The target is a putative NAD(P)H nitroreductase from Gammaproteobacteria: MDALTALTTRRSSAKLCAPAPDAQAMAHIVSAMLRAPDHALLRPWRYLQVEGEGLSALGEVFVQAMLKRDPQLTPEAQARYRNMPLRAPLMLIGILSPVEHPKVPVHEQLLSAGCGLHAALLTAHALGFGGIWRTGDLAEDAHVKQALGLAAHEQIVGFLYLGSVDGEMRDKPQPEAAAHVRQWP

The starting binder is a nanobody (VHH): QVQLQESGGGLVQPGGSLRLSCAASGFGFRAESMYWVRQAPEKGLEWVSTIKADGSTKYYKESVKGRFTVSRDNAKNTLYLQMNSLKPEDAAQYYCATSDFGIFEGEFDYRGQGTQVTVSS

The site is rich in arginine. On the target, a helical patch presents Met66, Arg69, Arg80, Tyr81 and Arg87, a strand and loop run from Ile132 to Gly136, and other loops supply Arg10, Ser12 and Lys172. The target's Asp137 and Glu140 add an acidic patch. Numbering is sequential along each chain, without an antibody scheme. All structures and outcomes here are computed, not measured, with a model scoring each interface.

## Trial 1: Moving an aromatic ring

What does K52R/F101G/I103F do to the starting design? The binder's Lys52, in CDR2, forms a salt bridge with target Glu140. In CDR3, Phe101 nestles against target residues including Phe62, Met84, Phe159 and Tyr161, while the binder's Ile103 has no steady partner.

The combination is predicted to be advantageous and becomes the current lead. Arg52 keeps the salt bridge, Phe103 rests against target Ile132 and Arg134, and the backbones of Gly101 and Gly102 hydrogen-bond to target Arg134 and Thr135, respectively. Shedding the ring at 101 may let the loop settle along the strand, though no single mutation can take the credit.

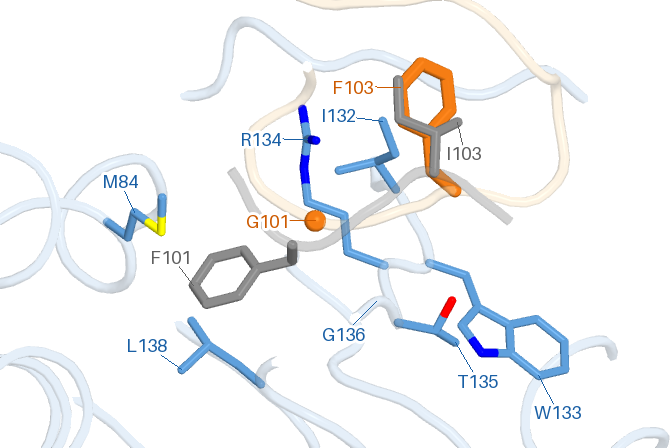
F101G and I103F near target Met84, Ile132 and Arg134, with old side chains gray, new ones orange and target residues blue. Each close-up shows one of several predicted models, with close polar atoms joined by dashes; the discussion ignores those that don't recur across predictions.

## Trial 2: Relocating an acid

How does G28L/S99D/D109N fare? The backbone of Gly28, in CDR1, hydrogen-bonds to target Tyr81. In CDR3, Ser99 only grazes target Arg134, with which the binder's Asp109 forms a salt bridge.

This design ranks far lower than the current lead, and the model cannot place it with confidence. Crowding at 28 or the loss of charge at 109 could be responsible, but there are no reliable contacts to check.

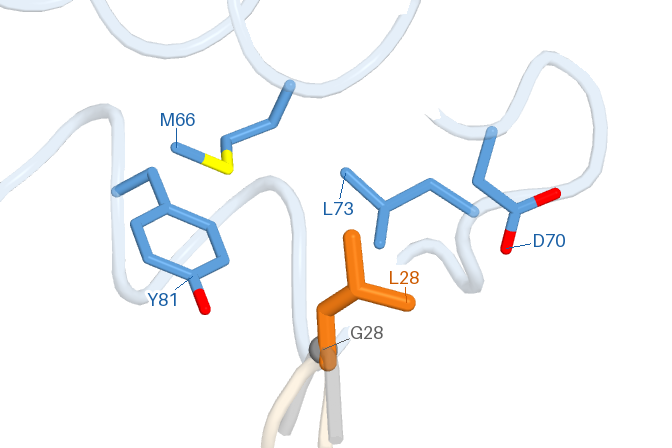
G28L beside target Met66, Asp70, Leu73 and Tyr81.

## Trial 3: Small aliphatic side chains

What about G26A/G101A/F103V? Gly26, in CDR1, brushes target Arg80. The binder's Gly101 bonds through its backbone to target Arg134, and its Phe103 lies against that arginine and target Ile132.

Predicted affinity is much lower, and no dependable pose emerges. Even a methyl group restricts the backbone angles open to glycine, and valine offers less surface than phenylalanine, so either CDR3 mutation might unsettle the loop.

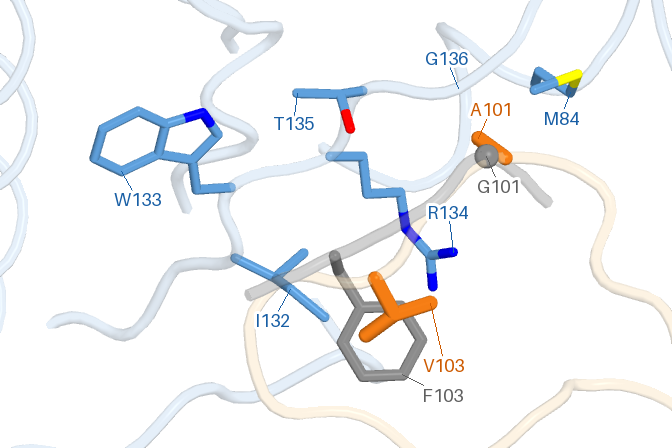
G101A and F103V along the target segment from Ile132 to Gly136.

## Trial 4: The glycine pair

What follows from E32L/G101E/G102M? Glu32, in CDR1, touches target Met66, pairs with target Arg80 and hydrogen-bonds to target Tyr81. The two CDR3 glycines use their backbones to bond to target Arg134 and Thr135.

The calculation strongly disfavors this set and leaves the binder's position uncertain. Two long side chains may not fit where the loop runs close to the target, and leucine cannot replace the polar bonds of Glu32.

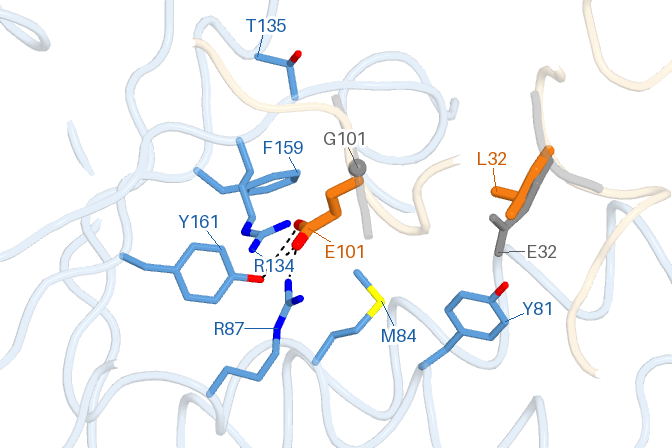
G101E and E32L with target Tyr81, Met84, Arg87, Arg134 and Thr135.

## Trial 5: Two methyl groups and a ring

How does the interface respond to G28A/S33T/G101F? The binder's Gly28, Ser33 and Gly101 hydrogen-bond to target Tyr81, Asp137 and Arg134, respectively, with the serine using both backbone and side chain.

The result is far inferior by the score. Phe101 returns to the hydrophobic pocket of target Phe62, Met84, Phe159 and Tyr161, but the binder's Gly102 loses its bonds to target Thr135, and Thr33 keeps only the backbone bond to target Asp137. Filling the pocket apparently does not make up for the disturbed hydrogen bonds.

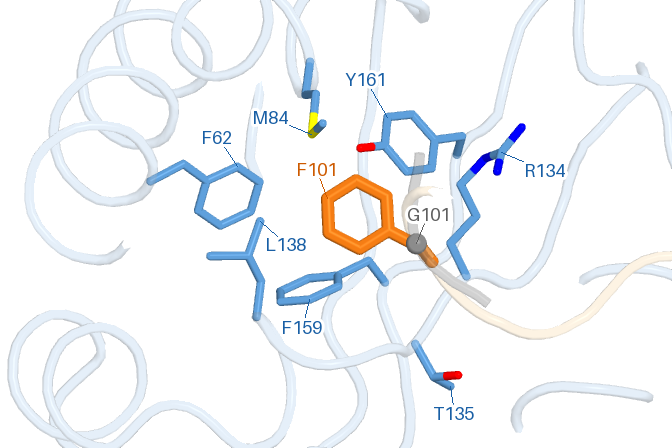
G101F among target Phe62, Met84, Leu138, Phe159 and Tyr161.

## Trial 6: Charges in all three loops

What happens with G28E/R52Y/Y110K? The binder's Gly28 bonds to target Tyr81, its Arg52 pairs with target Glu140, and its Tyr110, in CDR3, makes only glancing contact with target Arg80 and Arg87.

These mutations are predicted to be highly damaging, and the modelled complex is too uncertain to read. Electrostatics is a plausible cause, since Tyr52 cannot form a salt bridge and Lys110 would bring positive charge toward the target's arginines.

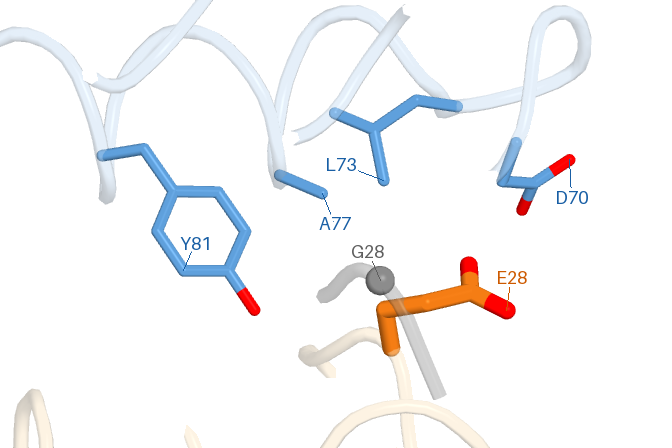
G28E near target Asp70, Leu73, Ala77 and Tyr81.

## Trial 7: Redistributing bulk

Where does G26L/F103A land? The binder's Gly26 sits at the edge of target Arg80, and its Phe103 covers target Ile132 and Arg134.

It ranks lower than the current lead. Ala103 still reaches target Ile132 but no longer Arg134, and Leu26 stays peripheral. Nearby, the binder's Phe27 gains contact with target Glu76 and Ala77, while its Gln1, Val2 and Gly28 lose contacts along that helix. Either the missing ring or this rearrangement could explain the drop.

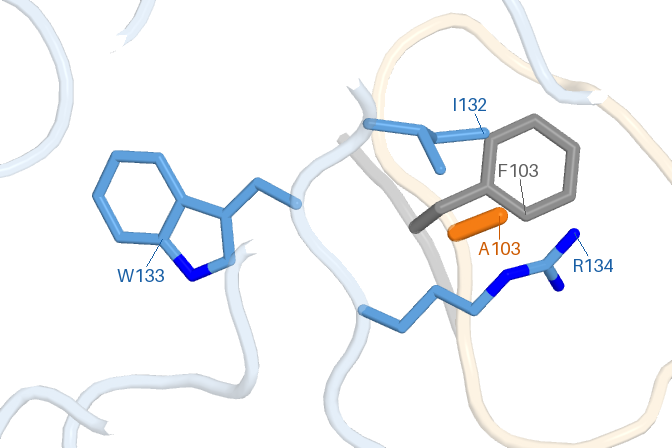
F103A beside target Ile132, Trp133 and Arg134.

## Trial 8: Branched side chains and an amide

What is the effect of G28V/D100Q/G102T? The two glycines make backbone bonds to target Tyr81 and Thr135. Asp100, in CDR3, bridges target Arg80 and Arg87 and touches target Met84.

Predicted affinity falls sharply, with no trustworthy pose to inspect. Valine and threonine branch close to the backbone and may be poor substitutes for glycine here, while glutamine removes a charge from between two arginines.

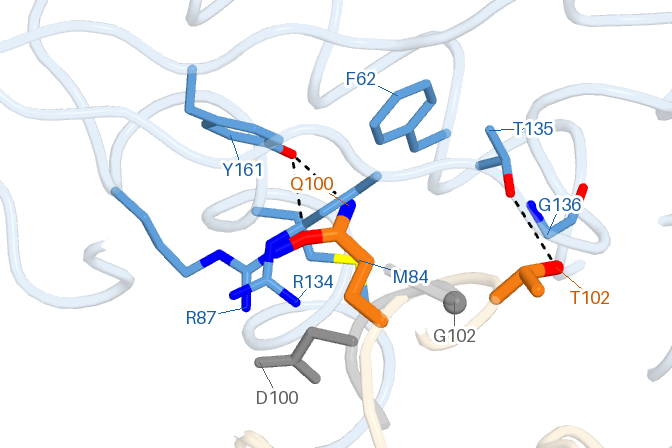
D100Q and G102T near target Met84, Arg87, Arg134 and Thr135.

## Trial 9: Glutamates for aromatics

How does F104E/Y110E change things? In CDR3, Phe104 leans on target Trp133, and the binder's Tyr110 only skims target Arg80 and Arg87.

The pair is far superior by the score and joins the trial 1 mutations in the current lead. Glu104 forms a salt bridge with target Arg10 and a hydrogen bond with target Ser12, while Glu110 pairs with target Arg80. The binder's Asp100 switches from target Arg80 to Arg134, and the backbones of Gly101 and Phe103 gain bonds to target Thr135 and Ser12. Acids probably complement these basic patches better than rings do, although the two contributions cannot be separated.

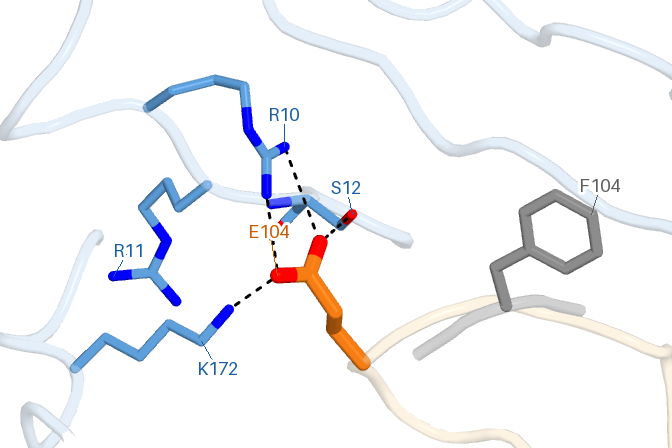
F104E near target Arg10, Arg11, Ser12 and Lys172, with the earlier binder overlaid on the mutant's pose.

## Trial 10: Histidine and tyrosine

What does F103H/E110Y do? The binder's Phe103 now lies against target Trp133 and Thr135, with backbone bonds to target Ser12 and Trp133. Its Glu110 pairs with target Arg80.

The calculation disfavors the change. His103 preserves the backbone bonds and hydrogen-bonds to target Thr135, but Tyr110 hardly reaches target Arg80. The lost salt bridge is a likely cost, though a more polar ring at 103 may also matter.

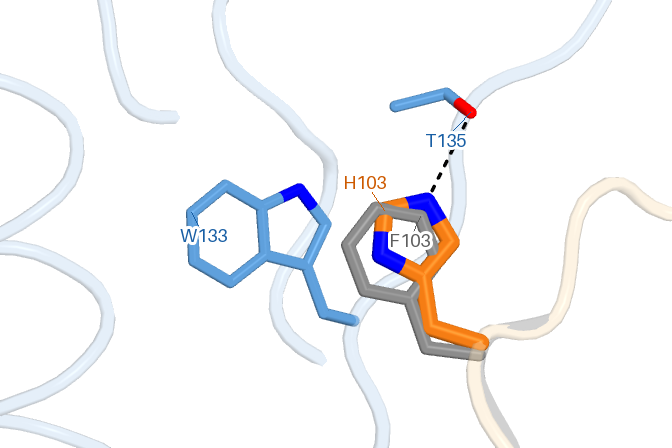
F103H next to target Trp133 and Thr135.

## Trial 11: A shift toward positive charge

How does E32I/F103K/E110Q compare? Both binder glutamates pair with target Arg80, and Glu32 also bonds to target Tyr81. The binder's Phe103 rests on target Trp133 and Thr135.

Predicted affinity is lower. Ile32 contacts target Met66 instead, Gln110 only grazes target Arg80, and Lys103 keeps the backbone bonds but loses contact with target Thr135. The binder's Asp100 trades target Arg134 for Arg80, which suggests that too few acids remain to satisfy the arginine cluster.

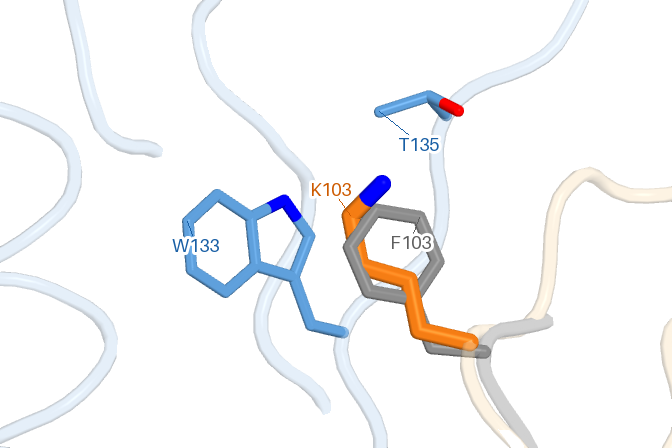
F103K next to target Trp133 and Thr135.

## Trial 12: Longer side chains

What comes of A31Q/D100E? Ala31, in CDR1, tucks against target Met66 and Arg69, while the binder's Asp100 bridges target Arg87 and Arg134.

The design ranks much lower, even though both new residues gain contacts. Gln31 reaches target Asp70, and Glu100 adds target Arg80, Met84 and Gly136. However, the binder's Arg30 loses target Asp70, and its Ser33 loses its hydrogen bonds to target Asp137. The extra length may push CDR1 out of position.

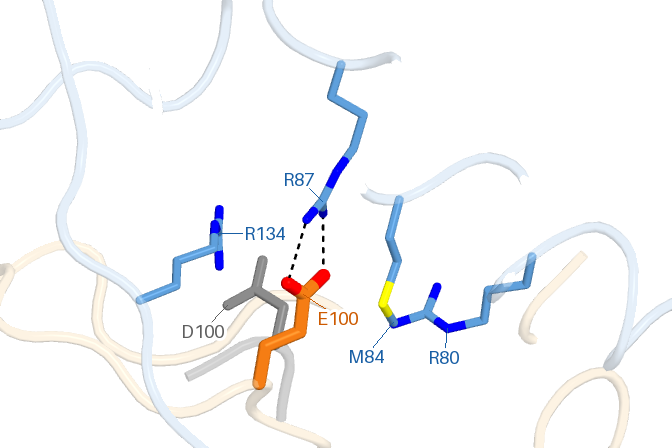
D100E among target Arg80, Met84, Arg87 and Arg134.

## Trial 13: Aspartates in CDR3

What does the model make of G101D/F103H/E104D? The binder's Gly101 bonds backbone to backbone with target Thr135, its Phe103 lies on target Trp133 and Thr135, and its Glu104 engages target Arg10 and Ser12.

The set is predicted to be very damaging. Yet the backbone bonds survive, Asp101 adds contact with target Gly136, and Asp104 still pairs with target Arg10. The contacts do not explain so large a loss, though strain from replacing glycine is one possibility.

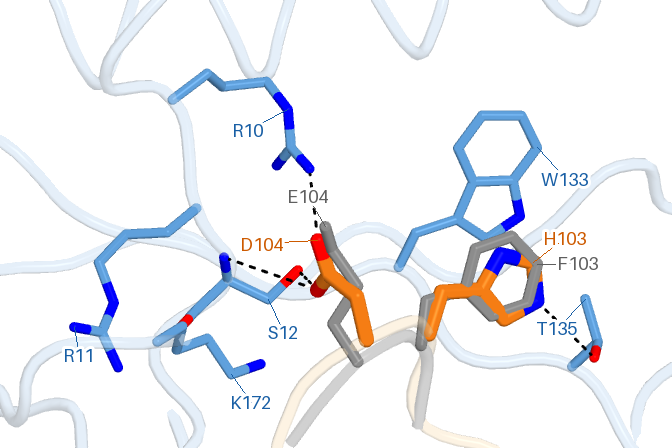
E104D and F103H with target Arg10, Ser12, Trp133, Thr135 and Lys172.

## Trial 14: Two rings and a shorter acid

How does G101F/E104D/E110Y perform? In the current lead, Gly101 bonds to target Thr135, while Glu104 and Glu110 form salt bridges with target Arg10 and Arg80, respectively.

It is markedly inferior by the score. Phe101 lies against target Thr135 and Gly136, outside its former pocket. Asp104 adds a salt bridge to target Lys172, but Tyr110 merely rests on target Arg80, which also loses the binder's Glu32 and takes Asp100 instead. Bulk at 101 and disrupted charge pairing may both contribute.

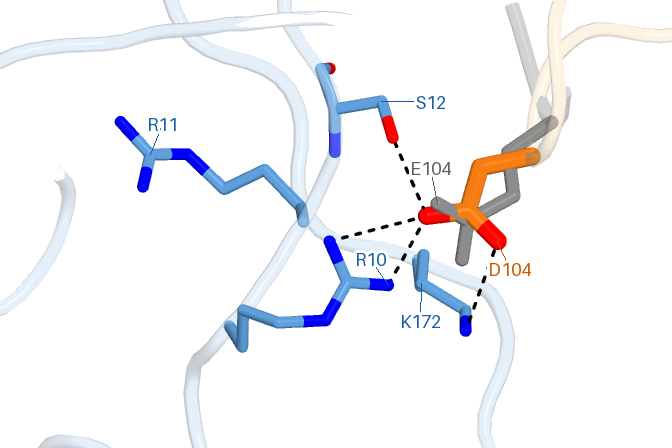
E104D near target Arg10, Arg11, Ser12 and Lys172.

## Trial 15: Isoleucine and arginine

What results from G101I/F103R? The binder's Gly101 holds the backbone of target Thr135, and its Phe103 sits against that threonine and target Trp133.

The calculation strongly disfavors this pair. Ile101 loses the backbone bond and scarcely meets the target, while Arg103 keeps its backbone bonds and its contact with target Trp133. A branched residue at 101 probably hinders the loop's close approach, and added positive charge may suit this basic site poorly.

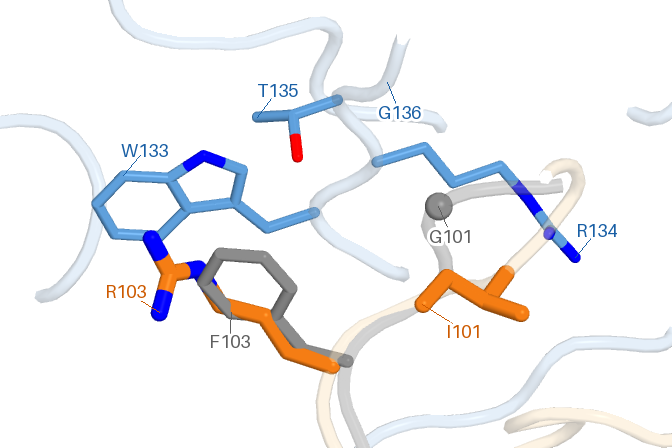
F103R and G101I along the target segment from Trp133 to Gly136.

## What the predictions favor

The best design comes from trial 9. It carries K52R/F101G/I103F/F104E/Y110E and ranks far higher than the start.

Its sequence is: QVQLQESGGGLVQPGGSLRLSCAASGFGFRAESMYWVRQAPEKGLEWVSTIRADGSTKYYKESVKGRFTVSRDNAKNTLYLQMNSLKPEDAAQYYCATSDGGFEEGEFDERGQGTQVTVSS

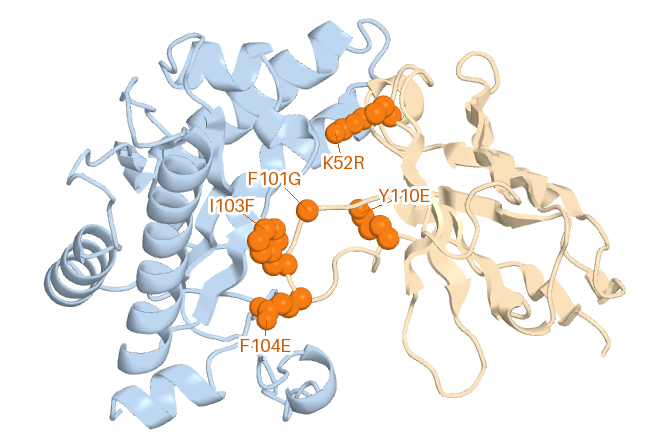
The whole final complex, with the target pale blue, the binder pale orange and side chains that differ from the start as orange spheres.

The predictions favor a binder that meets this target's arginines with acids: Glu104 for target Arg10, Glu32 and Glu110 for target Arg80, and Asp100 for target Arg87 and Arg134. The target's acidic Asp137 and Glu140 take the binder's Arg52, with Ser33 supplying hydrogen bonds to the aspartate.

They also favor small residues where the binder's backbone does the bonding, namely Gly28 and Ala31 in CDR1 and the Gly101–Gly102 pair in CDR3. Beside that pair, Phe103 offers a nonpolar ring to target Trp133 and Thr135. Every trial that replaces Gly28, Gly101 or Gly102 ranks far lower, although mutations always come in groups, so each single-position preference is an inference.

By these calculations, the things to avoid are side chains at those glycines, neutral or positive residues in place of the acids facing the arginine cluster, and larger residues that gain contacts at the expense of their neighbors' hydrogen bonds.